The target, from a KaiC-like domain-containing protein of a Thermoprotei archaeon: MLPANNLSLVASVIVASSQEKPTCVVIDDLTFLSVVNSVREVYIFLAQVMELAKQATIIALINWKAMSDRDYSLIAQLFSKIATVEKGKLVYLK

The starting design, a 76-residue minibinder: SSAPLTVKESESGLPLSYIHFGPAEESEEENELVEKAAEIALKEAEEEGIDLKSQKIIFLQDRESFIELAKEAIAN

The two are predicted to dock like this:
Amino acid sequence: MLPANNLSLVASVIVASSQEKPTCVVIDDLTFLSVVNSVREVYIFLAQVMELAKQATIIALINWKAMSDRDYSLIAQLFSKIATVEKGKLVYLK
Amino acid sequence: SSAPLTVKESESGLPLSYIHFGPAEESEEENELVEKAAEIALKEAEEEGIDLKSQKIIFLQDRESFIELAKEAIAN
């Protein structure tokens, strides 16, 4: 089990696992990570993983209603696709 | 028992690792449903022609909405 309060270790494991072949990593969720650490630390963690694990596909969940608009926007700008689930169906917002 | 990144293959053959960062009160059964919902989302993105290699996708969903997605898929 990866420790939620050691984002450097989490990043290292994700980067290492992605070096051999393309992978998909599902992170559930970014809101909890932001509470345990900080939004700034989560932003840096994501940017670092995305830079160092370029072959990795990252799917992250975020409870945007539990975050300020500013904090949500900071995190969300790192992602190229934004999706939601409405009535059991995926809906893309961008 | 300390292999927190369980790698499984999606239908596309892309290895998938699920990482739960949440309160201890969140049950294993719910985590499995969230993981299943993520697999469904991955499959649907592929069917829409999204190249999953090197994609960065964020889902604006609370955990309960993801669980409902998985439950509906099971019921159908």

The site is largely hydrophobic β-strand. The binder's second strand pairs with target Cys24 to Asp28, its third runs between the target strands carrying Ala60 and Ala83, and its helices cover target Val85 and Leu90. Target Asp28 and Asp29 form an acidic spot. All structures and outcomes here are computed predictions, not measurements. Edited residues always belong to the binder, and the partners they touch to the target.

We begin with Ile50Leu + Ser54Asp + Gln61His + Arg63Glu. Ile50 touches Tyr92, Ser54 and Gln61 hydrogen-bond to Lys54 and Thr84, and Arg63 forms a salt bridge with Asp28. In a word, the prediction is worse, and by a lot. No reliable pose emerges, though I suspect repulsion between Glu63 and target Asp28. The starting design stays.

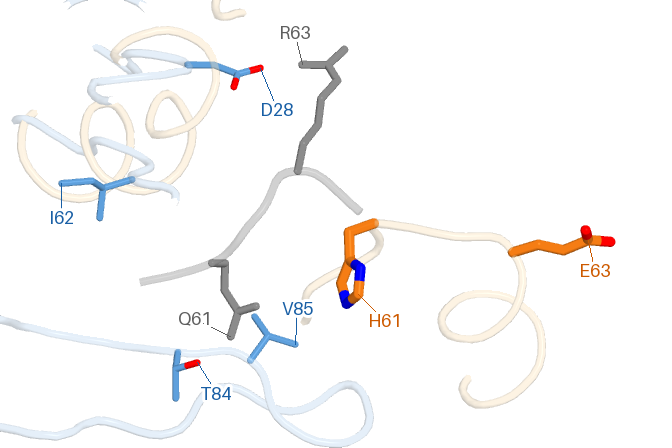
Gln61His and Arg63Glu laid onto the earlier pose near target Asp28 and Thr84, with old side chains gray, new ones orange and target residues blue. These views use one predicted model apiece and draw its polar contacts as dashes; the description keeps to bonds found in a majority of the models.

Next is Ser17Leu + Ala45Leu + Gln61Phe. Ser17 makes only backbone bonds, Ala45 grazes Tyr92, and Gln61 lies against Thr84 and Val85. With these edits, the complex is predicted to form more readily, so they carry forward. Leu17 reaches Val25, Leu45 covers Leu90 and Tyr92, and Phe61 settles among Ile59, Leu61, Ala83 and Leu90. The binder's third strand slides two residues along, putting Phe61 where its Phe59 sat. Fuller hydrophobic packing probably helps, but I can't credit one edit.

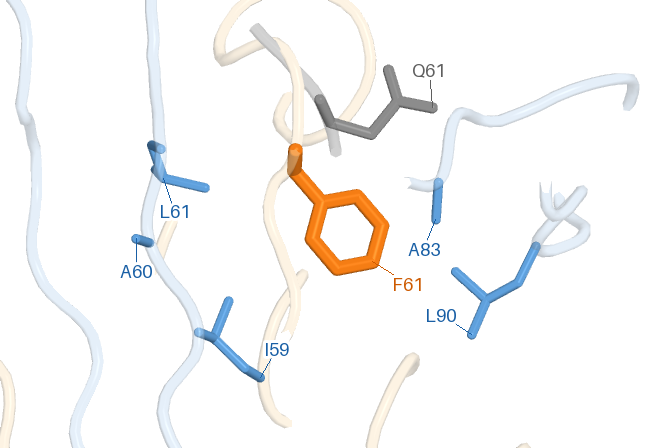
Gln61Phe among target Ile59, Leu61, Ala83 and Leu90.

In Leu16Tyr + Leu45Val + Phe59Met + Phe66Leu, the old residues touch Cys24, Leu90, Ile59 and Leu61, respectively. Against the best design so far, the variant is at a disadvantage in predicted binding. Val45 hardly reaches Leu90 and Tyr92, while Met59 and Leu66 change partners; the smaller side chains may leave this face underfilled.

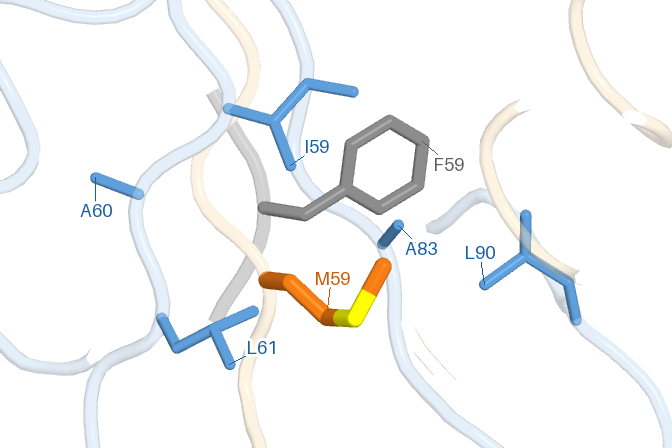
Phe59Met near target Ile59 and Leu61.

Tyr18Arg + Lys56Arg + Arg63Glu alters a ring on Val26, a bond to Met50's backbone, and salt bridges to Asp28 and Asp29. I'd sum up the prediction as far worse. Arg18 pairs with Asp28 and Arg56 gains contacts, but Glu63 brings its negative charge close to Asp28, which plausibly outweighs both.

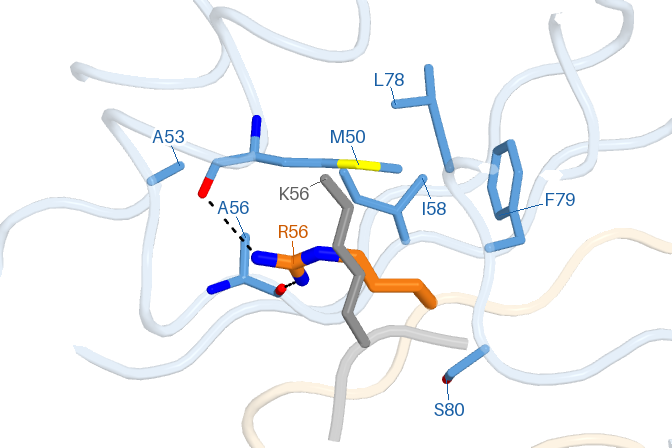
Lys56Arg near target Met50, Phe79 and Ser80.

Now take Phe21Val + Phe61Leu + Arg63Leu + Phe66Gln. Phe21 nestles among Ala4, Val10, Phe32 and Leu33, and the other three all touch Leu61. So edited, the binder is expected to form its complex much less readily. The pose moves, Val21 and Leu61 cover less, and Leu63 and Gln66 disengage. Losing aromatic packing and salt bridges together seems too costly.

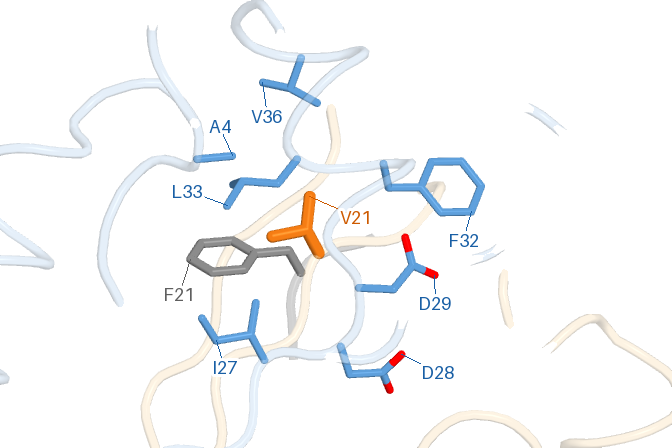
Phe21Val near target Ala4, Phe32 and Leu33.

Pro4Ser + Leu5Tyr + Lys53Leu + Phe61Tyr changes residues touching Met1, Leu2, Pro22 and the Ile59 pocket. Modelled binding strongly favors the best design so far. The first three lose their contacts, and in a shifted pose Tyr61 bonds to the target's N-terminal backbone instead. The nonpolar pocket may reject a hydroxyl.

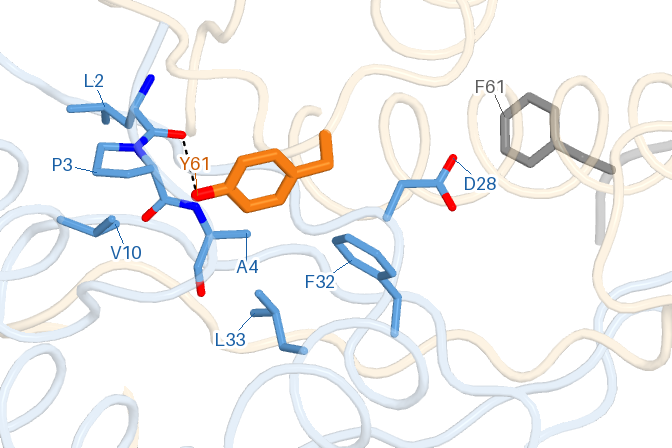
Phe61Tyr with target Leu2, Ala4 and Phe32, the old binder laid onto the new pose.

The next step is Glu44Gln + Phe59Trp + Phe61Val. Glu44 bonds to Leu90's backbone, and both phenylalanines touch Ile59. The computed verdict, briefly, is much worse. The binder docks differently, with Trp59 on Val26 and Val61 on Asp28, suggesting that its resized third strand no longer fits.

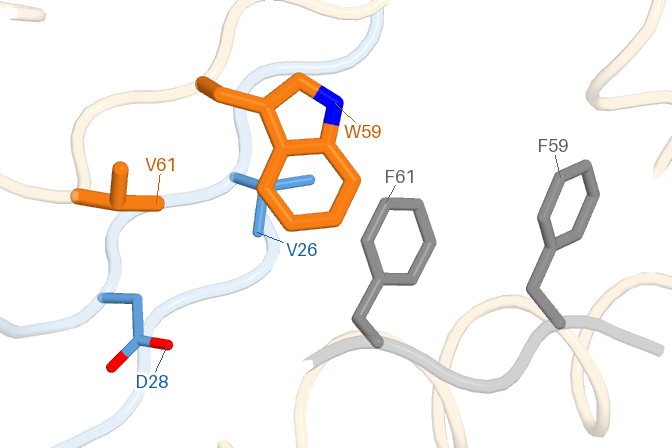
Phe61Val and Phe59Trp with target Val26 and Asp28, the old binder laid onto the new pose.

In Tyr18Phe + Glu44Gln + Ile57Thr, Tyr18 rests on Val26, Glu44 bonds to Leu90, and Ile57 pairs backbones with Ile58. The complex is predicted to form more readily, and all three edits are kept. Phe18 and Thr57 preserve those contacts, while Gln44 adds a bond to Gly88's backbone and lies against Lys89 and Leu90. An amide can donate hydrogen bonds, so it may suit this stretch better than a carboxylate, though its contribution isn't isolated.

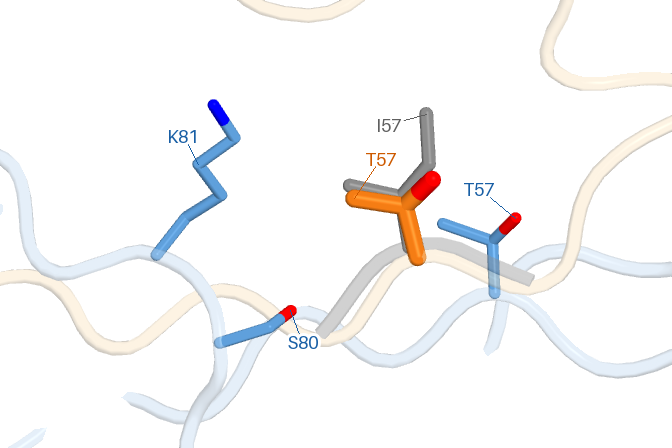
Ile57Thr near target Thr57, Ser80 and Lys81.

Pro15Ile + Leu42Asp + Lys56Leu replaces residues lying against Lys21, Ile59 and Met50, respectively. In predicted binding it ties with the best design so far, which stays. Ile15, having the backbone NH that proline lacks, adds a bond to Pro22; Asp42 loses contact, and Leu56 moves to Gln55 and Ala56. Gains and losses may cancel.

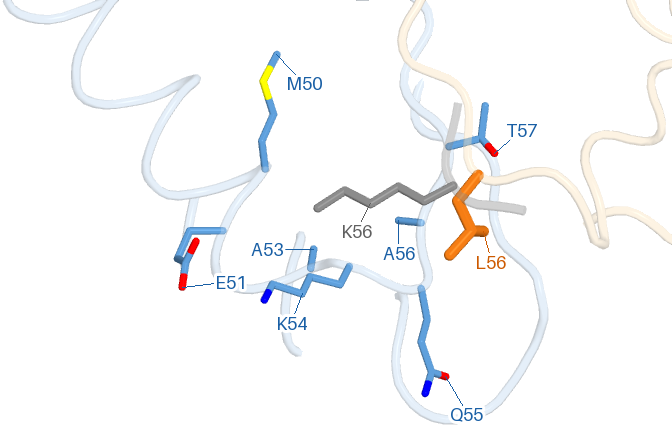
Lys56Leu near target Met50, Gln55 and Ala56.

Then comes Ala3Tyr + Glu48Ile + Lys53Ile. Ala3 pairs with Leu2, Glu48 hydrogen-bonds to Tyr92, and Lys53 touches Pro22. My summary of this prediction is far worse. There is no trustworthy pose, so contacts can't tell us why.

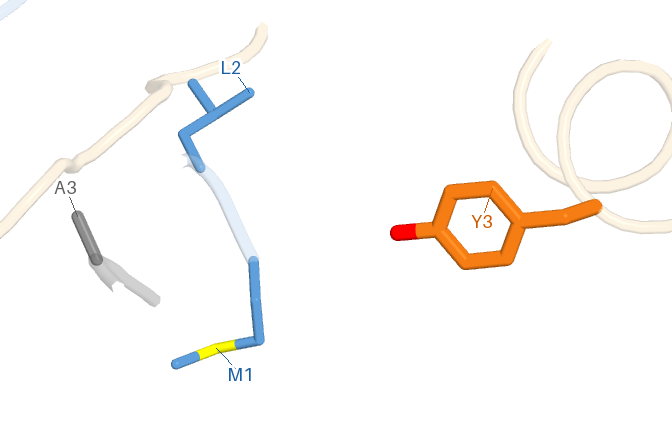
Ala3Tyr laid onto the earlier pose beside target Met1 and Leu2.

With Leu5Lys + Leu42Phe + Leu69Phe, the outgoing leucines sit on Leu2, on Cys24 and Ile59, and on Val85 and Gly88. The modelled complex forms far less readily. None of the replacements holds a contact, and the shifted binder loses its Gln44 bonds. Perhaps the larger rings disturb how the helices sit.

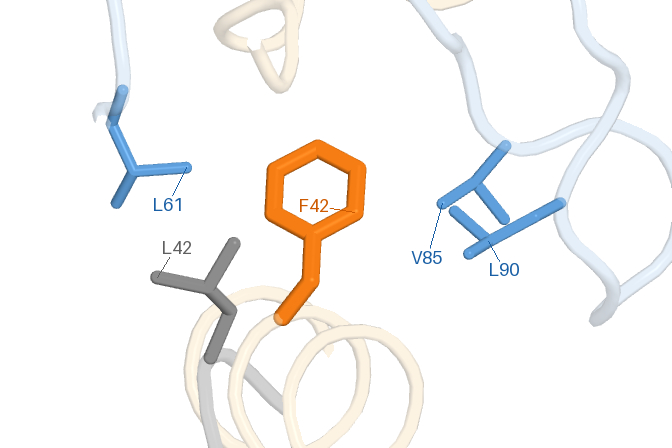
Leu42Phe with target Leu61, Val85 and Leu90, the old binder laid onto the new pose.

In Leu16Arg + Phe18Tyr + Glu64Ala, Leu16 touches Cys24, Phe18 touches Val26, and Glu64 brushes Lys65. The advantage in predicted binding goes to the best design so far. Tyr18 keeps Val26, but Arg16 only skims Cys24 and Ala64 holds nothing. The added polarity probably suits this hydrophobic strand poorly.

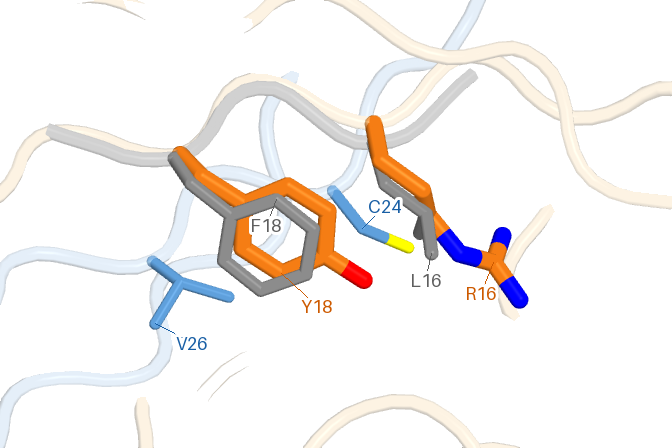
Phe18Tyr and Leu16Arg beside target Cys24 and Val26.

Ser2Asn + Ala3Ser + Lys56Tyr + Arg63Pro changes contacts with Met1, Leu2, Met50 and the acidic spot. Put shortly, the prediction is much worse, with no dependable pose. I suspect Pro63, which can supply neither arginine's charge nor a backbone NH for strand pairing.

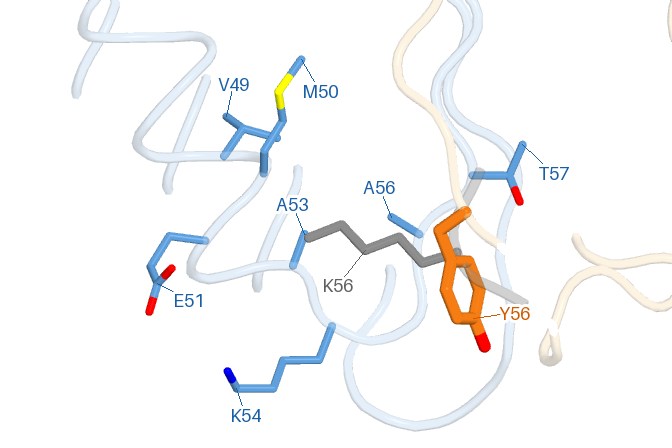
Lys56Tyr laid onto the earlier pose near target Met50 and Ala53.

For Ala3Ser + Gly22Ile + Leu52Ala, Ala3 pairs with Leu2, while Gly22 and Leu52 just graze Phe32 and Thr57. The complex is expected to form about as readily, and the edits aren't kept. Ser3 adds a bond to Leu2, Ile22 leans on Phe32, and Ala52's backbone bonds to Thr57. These extra contacts apparently add little.

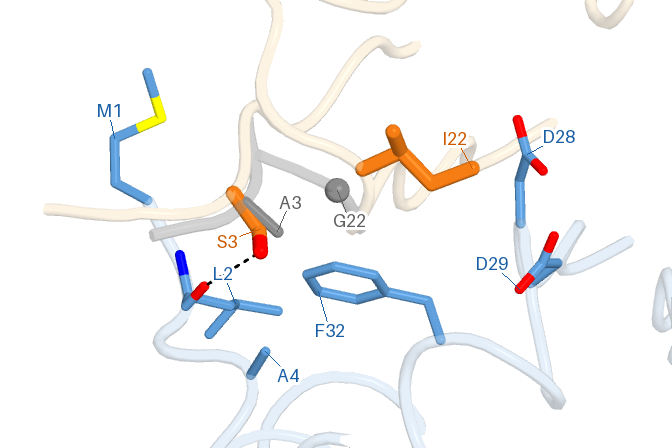
Ala3Ser and Gly22Ile near target Leu2 and Phe32.

In Ser1Glu + Phe18Tyr + Leu45Lys, Ser1 pairs with Ala4, Phe18 touches Val26, and Leu45 spans Leu90 and Tyr92. Computed binding gives the best design so far a large advantage. Glu1 keeps its pairing and Tyr18 bonds to Asp28; Lys45 bonds to Tyr92 but leaves Leu90. New hydrogen bonds seemingly can't replace that hydrophobic cover.

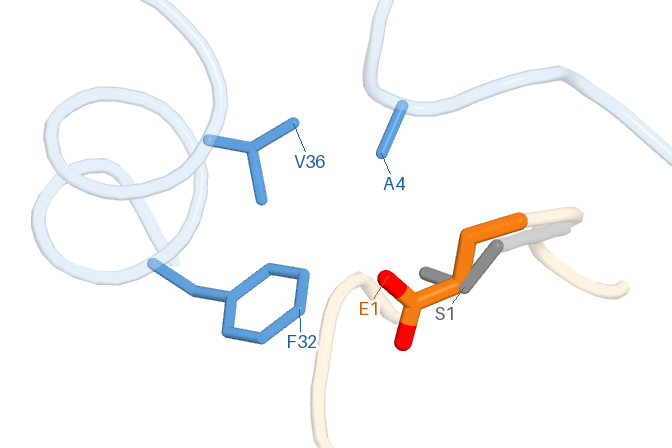
Ser1Glu near target Ala4, Phe32 and Val36.

Ser2Glu + Phe21Leu + Thr57Gln alters residues touching Met1, the Leu33 cluster and Ile58's backbone. If I had one word for the prediction, it'd be neutral, so nothing carries forward. Glu2 and Gln57 keep their partners, and Leu21 retains Ala4 and Leu33 while binder Ile19 picks up Val10, perhaps compensating for the missing ring.

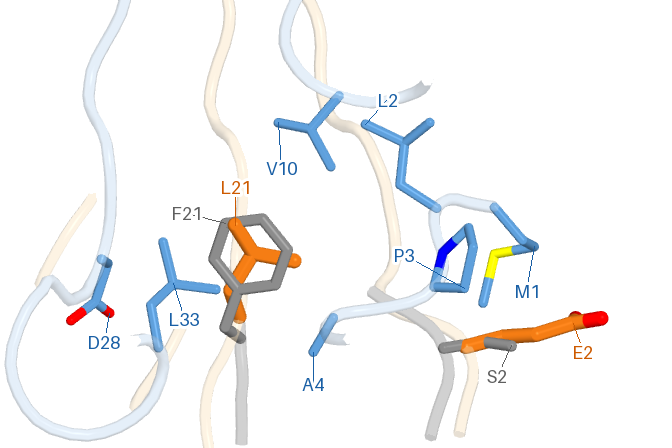
Phe21Leu and Ser2Glu near target Met1, Ala4 and Leu33.

In Ser2Glu + Pro4Val + Glu26Ser + Gln55Gly, Ser2 and Pro4 touch Met1, Glu26 has no steady partner, and Gln55's backbone bonds to Thr57. The complex is predicted to form more readily, and the edits are kept. Glu2 stays on Met1, Val4 and Gly55 touch little, and Ser26 remains free; binder His20 gains packing against Asp28. The contacts don't really explain the gain, though removing Glu26 might ease repulsion near the acidic spot.

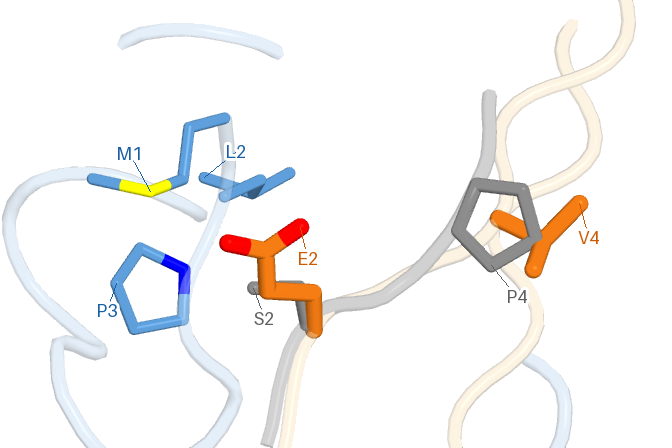
Ser2Glu and Pro4Val beside target Met1, Leu2 and Pro3.

That gives the best design overall, predicted to bind far better than the start: SEAVLTVKESESGLPLLFIHFGPAESSEEENELVEKAAEIALKQLEEEGIDLKSGKTIFLFDRESFIELAKEAIAN

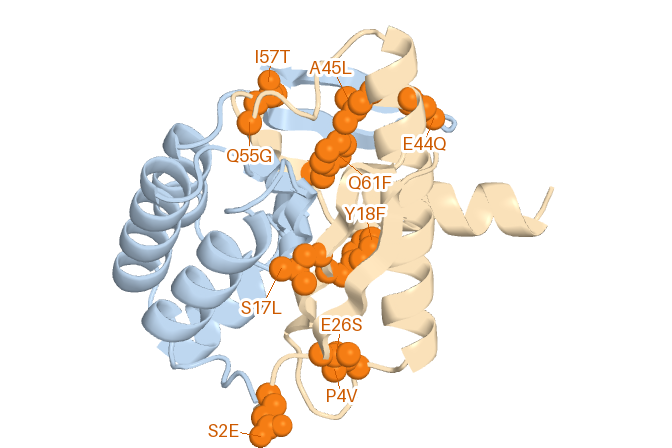
The whole final complex, target pale blue and binder pale orange, with side chains that differ from the start as orange spheres.

The predictions favor a binder whose strands, around positions 15 to 21 and 58 to 63, pair with the target's backbone and cover its nonpolar surface. Since edits always come in groups, individual preferences are inferences. The clearest are Phe61 in the pocket of target Ile59, Ala83 and Leu90, and positively charged Arg63 against target Asp28 and Asp29: every variant replacing either fares far worse. Also favored are Leu45 over target Leu90 and Tyr92, an amide at 44, and nonpolar Leu5, Leu16, Leu17 and Phe18 on the binder's strands. Binder position 21 accepts phenylalanine or leucine, and 15, 22 and 52 look tolerant.

The predictions argue against acidic or uncharged replacements at binder position 63, a smaller or hydroxylated side chain at 61, a short or charged one at 45, and bulky rings at 42 and 69 together. Extra hydrogen bonds appear worth little when they cost hydrophobic packing or the salt bridges.